Substitutions in a minibinder against a YbjN domain-containing protein

The target is a YbjN domain-containing protein from Acidimicrobiales.

Target sequence: MSPTPSTANIDTIGFFDDLATAMNNDPARYELLGDIDLELAVVMHRDDRDAFRVRLGFHGIQCQTVVEIDEGEEAAAECWLEGDLEDWKAMFADIATNGRAQGPWTLNALTLMGDRIRLEATDPMGWDKFHRFNQTLQDFVDASANILNREVSNASS

Starting binder sequence: MNAEEFRRLNSGLWEGFMRIKEEAEKSGAFSKEELREIAEKFQEEFEKIRDLREEFIERARRRQ

The two are predicted to dock like this:
Amino acid sequence: MSPTPSTANIDTIGFFDDLATAMNNDPARYELLGDIDLELAVVMHRDDRDAFRVRLGFHGIQCQTVVEIDEGEEAAAECWLEGDLEDWKAMFADIATNGRAQGPWTLNALTLMGDRIRLEATDPMGWDKFHRFNQTLQDFVDASANILNREVSNASS
Amino acid sequence: MNAEEFRRLNSGLWEGFMRIKEEAEKSGAFSKEELREIAEKFQEEFEKIRDLREEFIERARRRQ
């Protein structure tokens, strides 16, 4: 069986810590996109287990906070992305396979349709801010390609 | 074109796209399938912009 990227650990605080580290170590990329100011939560629903929930705090060209949160606390963020873990896995598998999200697995396409991973906000401002910063957030999650593929490379060699 | 000019153009294009998408949604004139098609077509163009962005990033890294 050929090695493939594994998404088994995307519902962990460590995975999001790694994404934050990747962003924070790549100022050349994020300077081109401009400053971000956003509190974003991620909610991954899991079969027969509590959902995984994390809040990400973006300021300037950095992801400065990564905090696992309790049920309901996602509503305190400016917006949140919500979907079943299997859909999140499919998104990150697409990124790992292609080096970046393509077509229907981009955040823009996902949030437009809302049938897999959807964007929620309690205030229209949160909705507007997500779309304003969409390219930065896309590059943030696309950094998972290196994270997920580095683990396959290490395991295979 | 330098990196600051690219940043301003990139931000302006994205903001313009997001306004068009938002107005299309508010209008009620488009089905979910039509909105998906519109988003996919815009994403195809933004993929080309992402490639150009990668070139600017690589040039910036080489100058350090």

All structures and outcomes described here are computational predictions, not measurements.

The first design changes glutamine 43 to asparagine and arginine 61 to leucine, both in the binder's second helix. Versus the starting binder, it is probably much the stronger binder. Gln43 only rests against target Thr106, whereas the shorter Asn43 hydrogen-bonds to it and to the Gly103 backbone, and packs against Ala109. Leu61 trades a salt bridge with target Asp26 for nonpolar contact with Ala28 and Leu32, and removes a positive charge near Arg29. The binder also shifts on the target, so the credit cannot be divided. Both substitutions are kept.

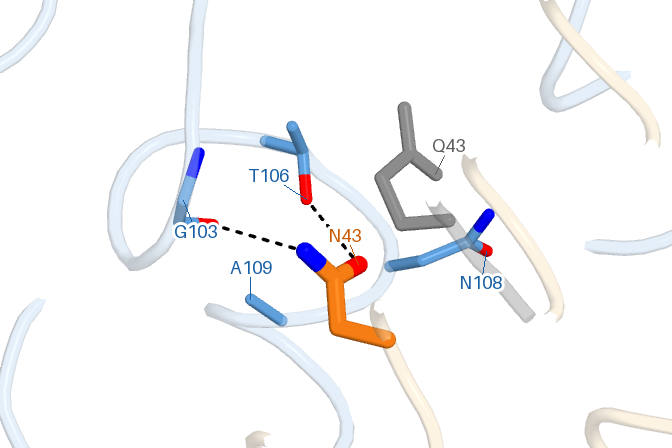
Glutamine 43 (gray) to asparagine (orange), with target Gly103, Thr106, Asn108 and Ala109 in blue. Each close-up shows one of several predicted models, with close polar atoms joined by dashes; the discussion ignores those that don't recur across predictions.

The next design changes arginine 8 to aspartate in the first helix, and lysine 32 to arginine and phenylalanine 56 to tryptophan in the second. Its predicted affinity is higher than that of the best design so far. Position 8 has no lasting contact before or after. Arg32 exchanges the lysine's salt bridge to target Asp115 for packing and a backbone hydrogen bond at Met113. The larger Trp56 lies against target Leu32, which the phenylalanine only grazes, plausibly burying more nonpolar surface. All three are carried forward.

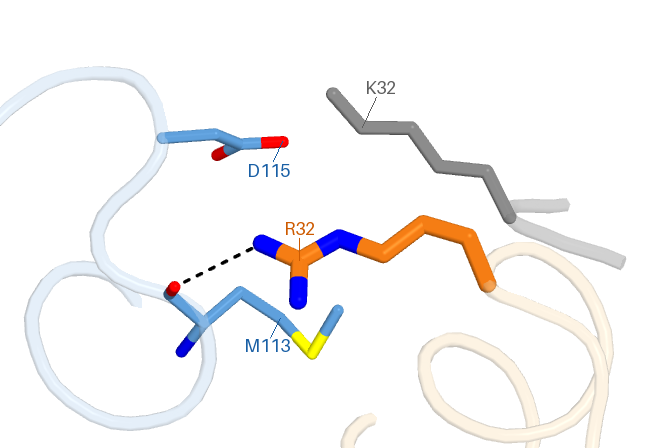
Lysine 32 to arginine, with target Met113 and Asp115.

Arginine 32 to valine is then paired with arginine 53 to lysine. All told, this design is expected to bind about as strongly as the best so far. Val32 loses most contact with target Met113, suggesting that arginine is dispensable there. Lys53, in the second helix, loses a backbone hydrogen bond to target Gln135 but keeps the salt bridge to Asp139 and the packing against Leu33 and Gln135, so a long cationic side chain may suffice. Neither is adopted.

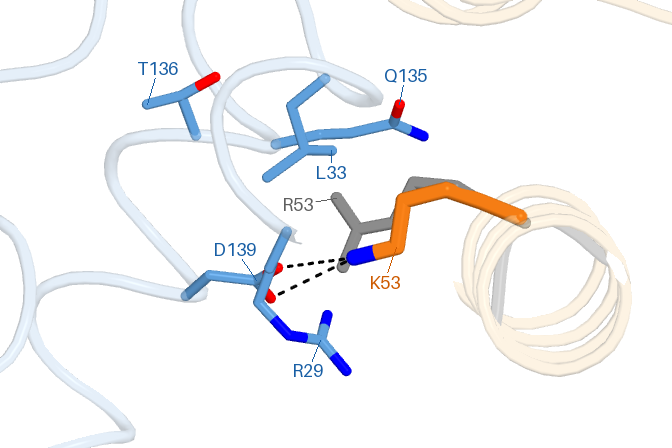
Arginine 53 to lysine, with target Arg29, Leu33, Gln135 and Asp139.

Another design changes phenylalanine 6 to leucine, arginine 36 to glutamate and phenylalanine 46 to lysine. Versus the best design so far, it is probably a far weaker binder. No reliable complex is predicted, so only the former contacts offer clues. Phe6, in the first helix, hardly reaches the target. In the second, Arg36 pairs with target Asp115, which a glutamate would repel, and Phe46 lies against target Asn108 and Leu112, where burying a charge would be costly. The substitutions are discarded.

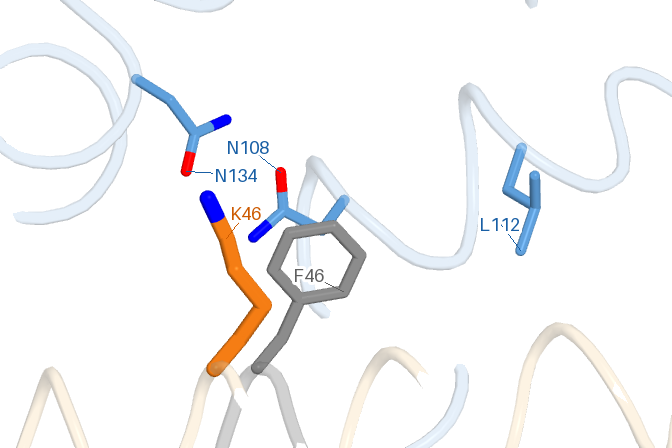
Phenylalanine 46 to lysine, with target Asn108, Leu112 and Asn134.

Alanine 39 to serine and glutamate 54 to methionine follow, both in the second helix. Seemingly, the modelled affinity is much lower than that of the best design so far. Ser39 still sits against target Leu112 and Met113, but brings a hydroxyl to a nonpolar patch. The uncharged Met54 loses the glutamate's salt bridge to target Arg29 and makes little contact in return. Either could be responsible, and neither is kept.

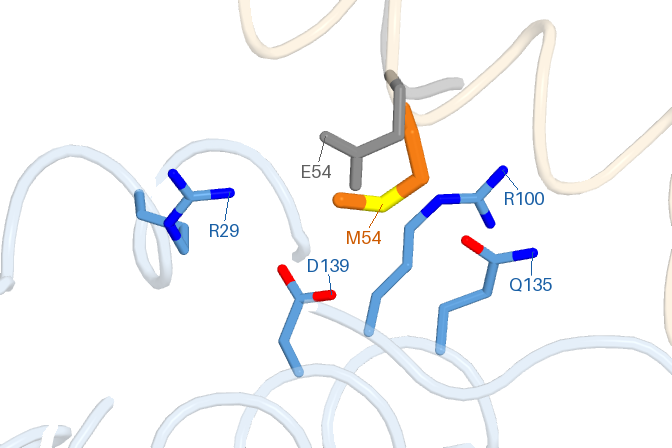
Glutamate 54 to methionine, with target Arg29, Arg100 and Asp139.

The sixth design changes isoleucine 49 to leucine and arginine 50 to leucine. Overall, it is predicted to bind more weakly than the best so far. Position 49 lies at the margin of the interface in both forms. Arg50, also in the second helix, forms a salt bridge with target Asp142 and a hydrogen bond to the Ala101 backbone, whereas Leu50 merely packs against Gln135. Losing these polar bonds appears to outweigh relief from the nearby positive charge of target Arg100. Both are dropped.

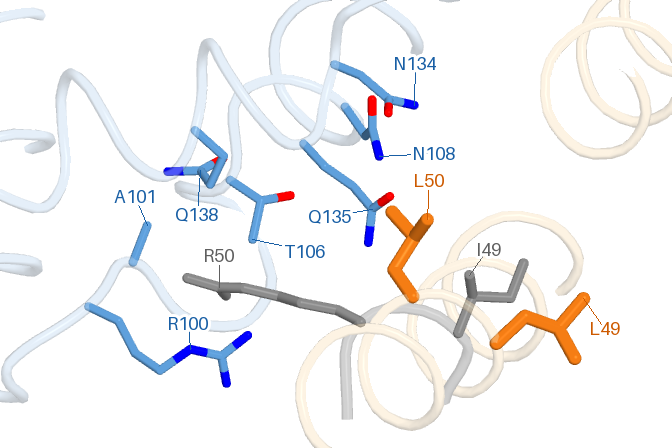
Arginine 50 to leucine and isoleucine 49 to leucine, with target Arg100, Ala101 and Gln135.

Next come phenylalanine 42 to tryptophan, phenylalanine 46 to tyrosine and glutamate 54 to aspartate, all in the second helix. Against the best design so far, this is probably the weaker binder. Trp42 finds no steady partner, where the phenylalanine brushes target Leu112. Tyr46 gains a hydrogen bond to target Asn134 but leaves Leu112 for Thr106. The shorter Asp54 pairs with target Arg100 instead of Arg29. The new polar bonds apparently fail to make up for the lost contacts, and none of the substitutions is retained.

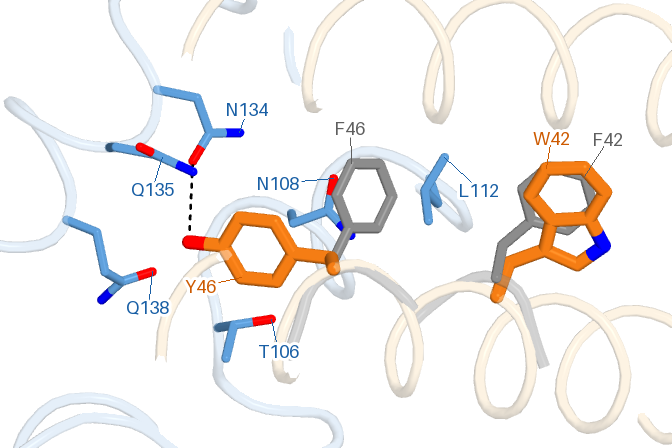
Phenylalanine 46 to tyrosine and phenylalanine 42 to tryptophan, with target Thr106, Asn108, Leu112 and Asn134.

Arginine 7 to methionine and glutamate 15 to aspartate, in the first helix, are combined with arginine 53 to aspartate. The computed affinity is lower than that of the best design so far. Met7 keeps the packing against target Gly34, Arg132 and Phe133, but cannot donate the arginine's hydrogen bonds to the backbone from Leu33 to Asp35. Asp15 puts a negative charge near target Asp128, and Asp53 forfeits the salt bridge to target Asp139 and most of its packing. Each is a plausible cost, and all are left behind.

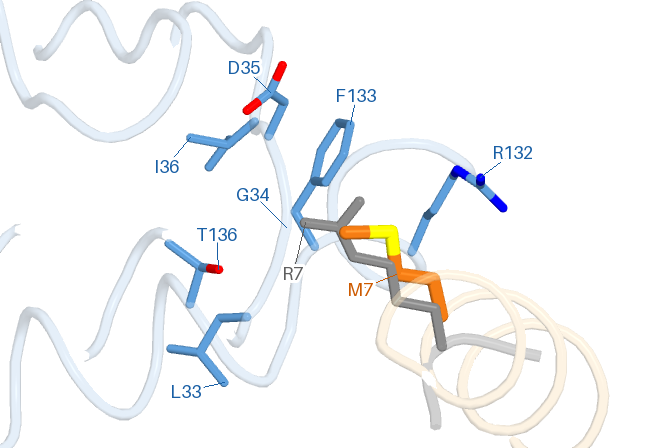
Arginine 7 to methionine, with target Leu33, Gly34, Asp35, Arg132 and Phe133.

The ninth design changes arginine 32 to glycine and glutamate 54 to asparagine. On balance, it is expected to bind more weakly than the best so far. Gly32 has no side chain to offer target Met113 and may loosen the helix, while binder Leu35 also loses contact with that methionine. The neutral Asn54 gives up the salt bridge to target Arg29, a loss shared with methionine and aspartate at this position. Neither is kept.

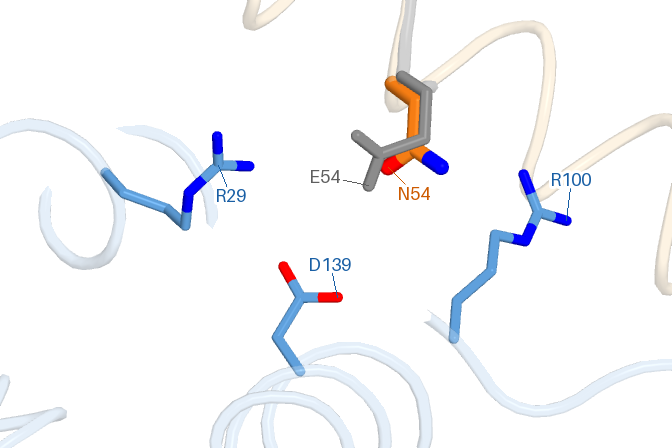
Glutamate 54 to asparagine, with target Arg29, Arg100 and Asp139.

Serine 11 to glycine, phenylalanine 46 to leucine and glutamate 47 to glutamine are tried together. Versus the best design so far, this is probably much the weaker binder. Gly11, in the first helix, loses the serine's faint contact with target His131 and Arg132. The smaller Leu46 no longer reaches target Leu112 and only skims Asn108, and its neighbor Gln47 lacks the charge for a salt bridge with target Arg100. The middle of the second helix thus seems to lose both packing and electrostatic support. The design is set aside.

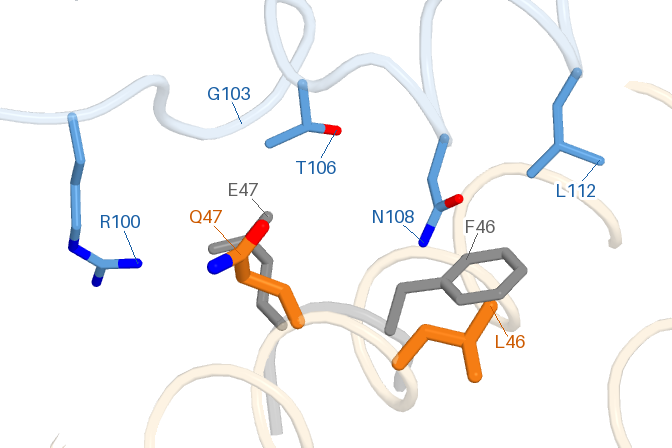
Glutamate 47 to glutamine and phenylalanine 46 to leucine, with target Arg100, Thr106, Asn108 and Leu112.

A further design changes arginine 50 to tyrosine, arginine 53 to glutamine and alanine 60 to leucine. Its affinity, as modelled, is far below that of the best so far. Tyr50 packs against target Asn108 and Gln53 against target Gln135, but the salt bridges to Asp142 and Asp139 are gone, leaving this acidic stretch without those partners. Leu60, near the end of the second helix, meets target Leu32 just as alanine does. None is carried forward.

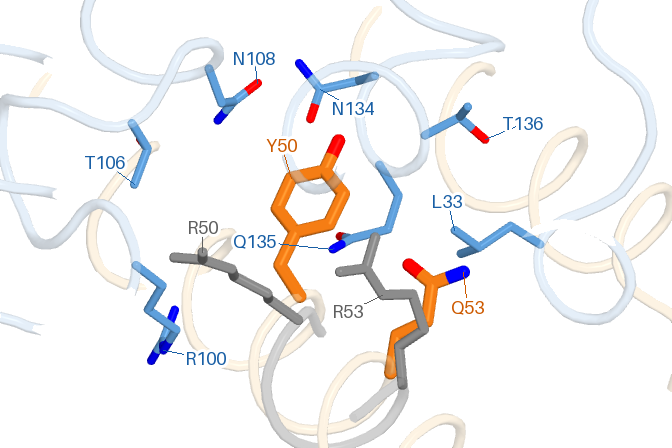
Arginine 50 to tyrosine and arginine 53 to glutamine, with target Leu33, Arg100, Asn108 and Gln135.

The twelfth design changes glutamate 4 to tyrosine, arginine 36 to leucine and arginine 50 to proline. All told, it is predicted to bind far more weakly than the best so far. The prediction yields no trustworthy arrangement of the two proteins. The original residues form salt bridges with target Arg132, Asp115 and Asp142, respectively, which the uncharged replacements cannot do. Proline also lacks a backbone amide hydrogen and may kink the second helix. All are rejected.

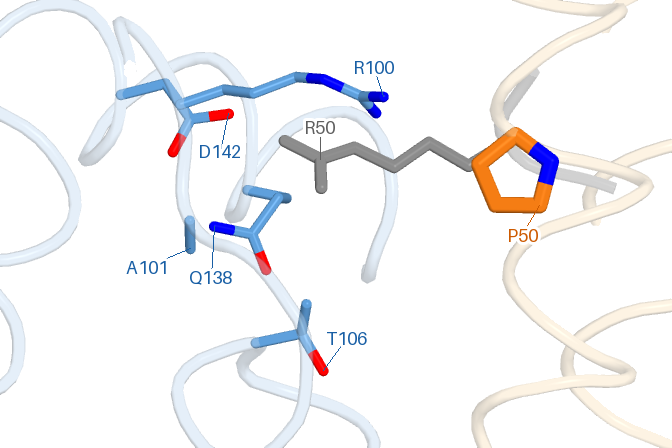
Arginine 50 to proline, with target Arg100, Ala101 and Asp142.

Phenylalanine 17 to alanine, leucine 35 to serine and glutamate 54 to arginine come next. Relative to the best design so far, this is probably a much weaker binder. Ala17, in the first helix, still touches target Leu112 but offers less surface, and Ser35, in the second, loses target Met113. Arg54 gains salt bridges to target Asp139 and Asp142 yet faces the like charges of Arg29 and Arg100. The reduced nonpolar packing and this repulsion may both contribute, and nothing is retained.

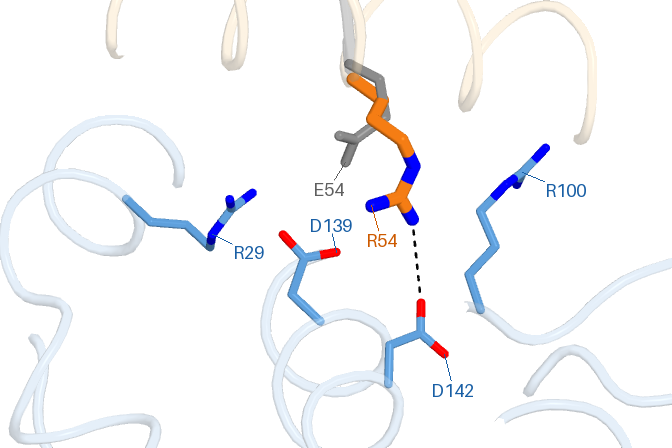
Glutamate 54 to arginine, with target Arg29, Arg100, Asp139 and Asp142.

Another design changes phenylalanine 17 to tryptophan, arginine 32 to lysine and arginine 36 to tyrosine. Seemingly, its predicted affinity is about the same as that of the best so far. Trp17 adds a hydrogen bond to the backbone of target Leu112 and reaches Met113, from which Lys32 largely withdraws. Tyr36 keeps the packing against Met113 and replaces the salt bridge to target Asp115 with a hydrogen bond. Gains and losses may cancel, and the best design so far stands.

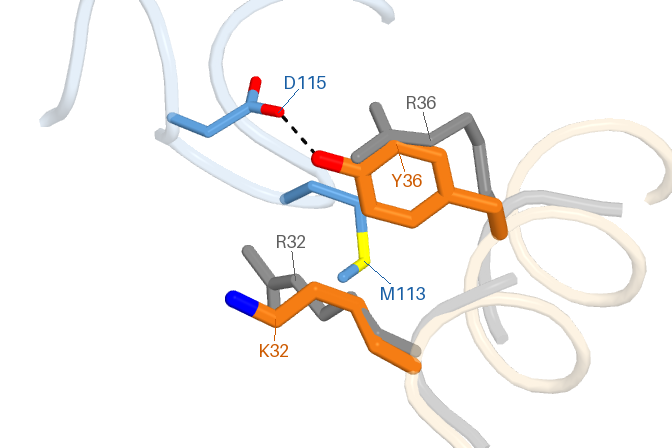
Arginine 36 to tyrosine and arginine 32 to lysine, with target Met113 and Asp115.

The fifteenth design changes arginine 7 to glutamine, tryptophan 14 to glycine and methionine 18 to leucine, all in the first helix. Overall, it is expected to bind more strongly than the best so far. Unlike methionine, Gln7 preserves hydrogen bonds to the backbone of target Leu33 and Asp35, while also removing a positive charge beside target Arg132, which now pairs with binder Asp8. Gly14 gives up the tryptophan's packing against target Thr111, Trp127 and His131. Leu18, a turn along, takes over at Trp127 and His131, which may compensate, so the glycine need not be beneficial in itself. All three are carried forward.

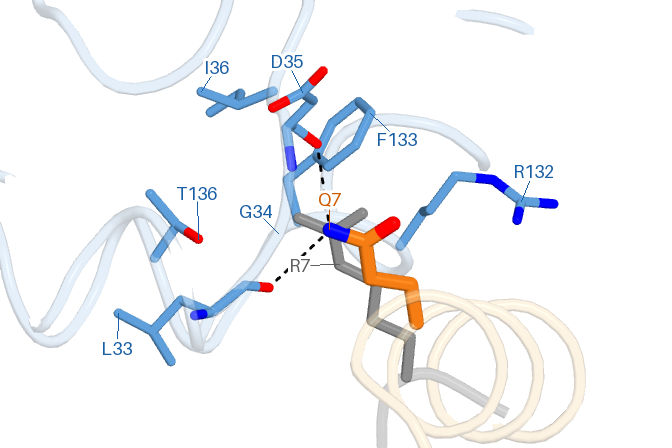
Arginine 7 to glutamine, with target Leu33, Gly34, Asp35, Arg132 and Phe133.

Phenylalanine 17 to leucine, phenylalanine 46 to methionine and alanine 60 to threonine are then combined. Versus the best design so far, this is probably a far weaker binder. Leu17 and Thr60 retain their respective contacts with target Leu112 and Leu32. The flexible Met46, however, leaves Leu112 and scarcely meets Asn108, while binder Asn10 and Leu18 lose contact with target Asn134 and His131. Every design replacing Phe46 fares worse, suggesting that its flat, nonpolar ring suits this site, although it is never changed alone. None is kept.

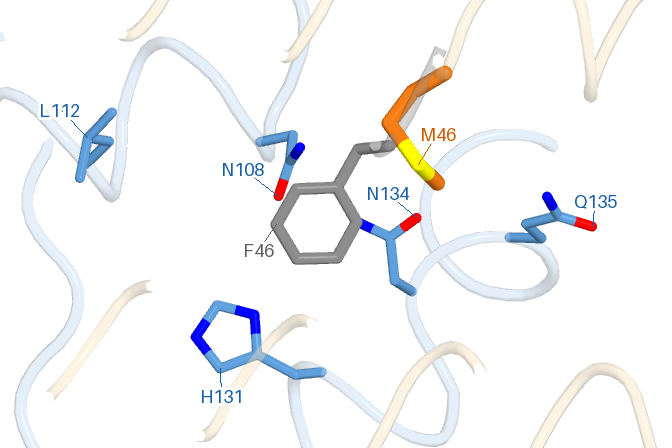
Phenylalanine 46 to methionine, with target Asn108, Leu112 and Asn134.

The best design overall is the fifteenth, predicted to bind much more strongly than the starting binder. It carries Gln7, Asp8, Gly14, Leu18, Arg32, Asn43, Trp56 and Leu61.

Final binder sequence: MNAEEFQDLNSGLGEGFLRIKEEAEKSGAFSREELREIAEKFNEEFEKIRDLREEWIERALRRQ

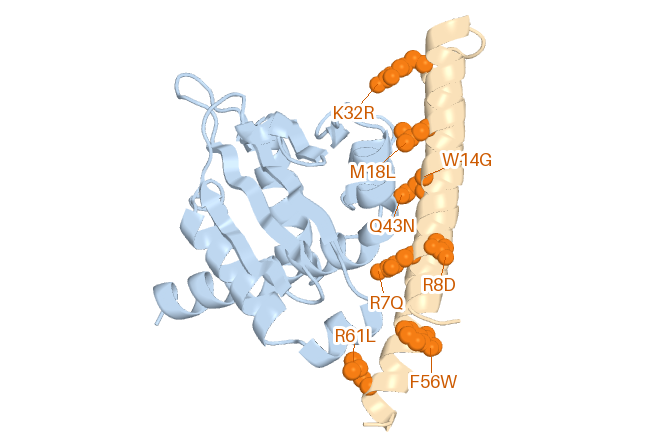
The final complex, with the target in pale blue, the binder in pale orange and side chains that differ from the start as orange spheres.

With the caveat that no substitution is tested alone, the predictions favor nonpolar cover for three target patches. Target Ala28, Leu32 and Leu33 are met by binder Trp56, Ile57, Ala60 and Leu61. Target Leu112 and Met113 suit an aromatic residue at binder position 17, together with Leu35, Ala39 and Phe46. Target Trp127 and His131 are covered by binder Leu18.

Around these patches, the predictions favor hydrogen-bonding amides at binder positions 7 and 43, arginine at 50 for target Asp142, arginine or lysine at 53 for target Asp139, and glutamate at 54 for target Arg29. Arginine or tyrosine at 36 suits target Asp115, while position 32 is more permissive. They disfavor replacing Phe46 or Glu54, removing the positive charge at 50 or 53, shrinking the side chains around target Leu112 and Met113, and putting proline within the second helix.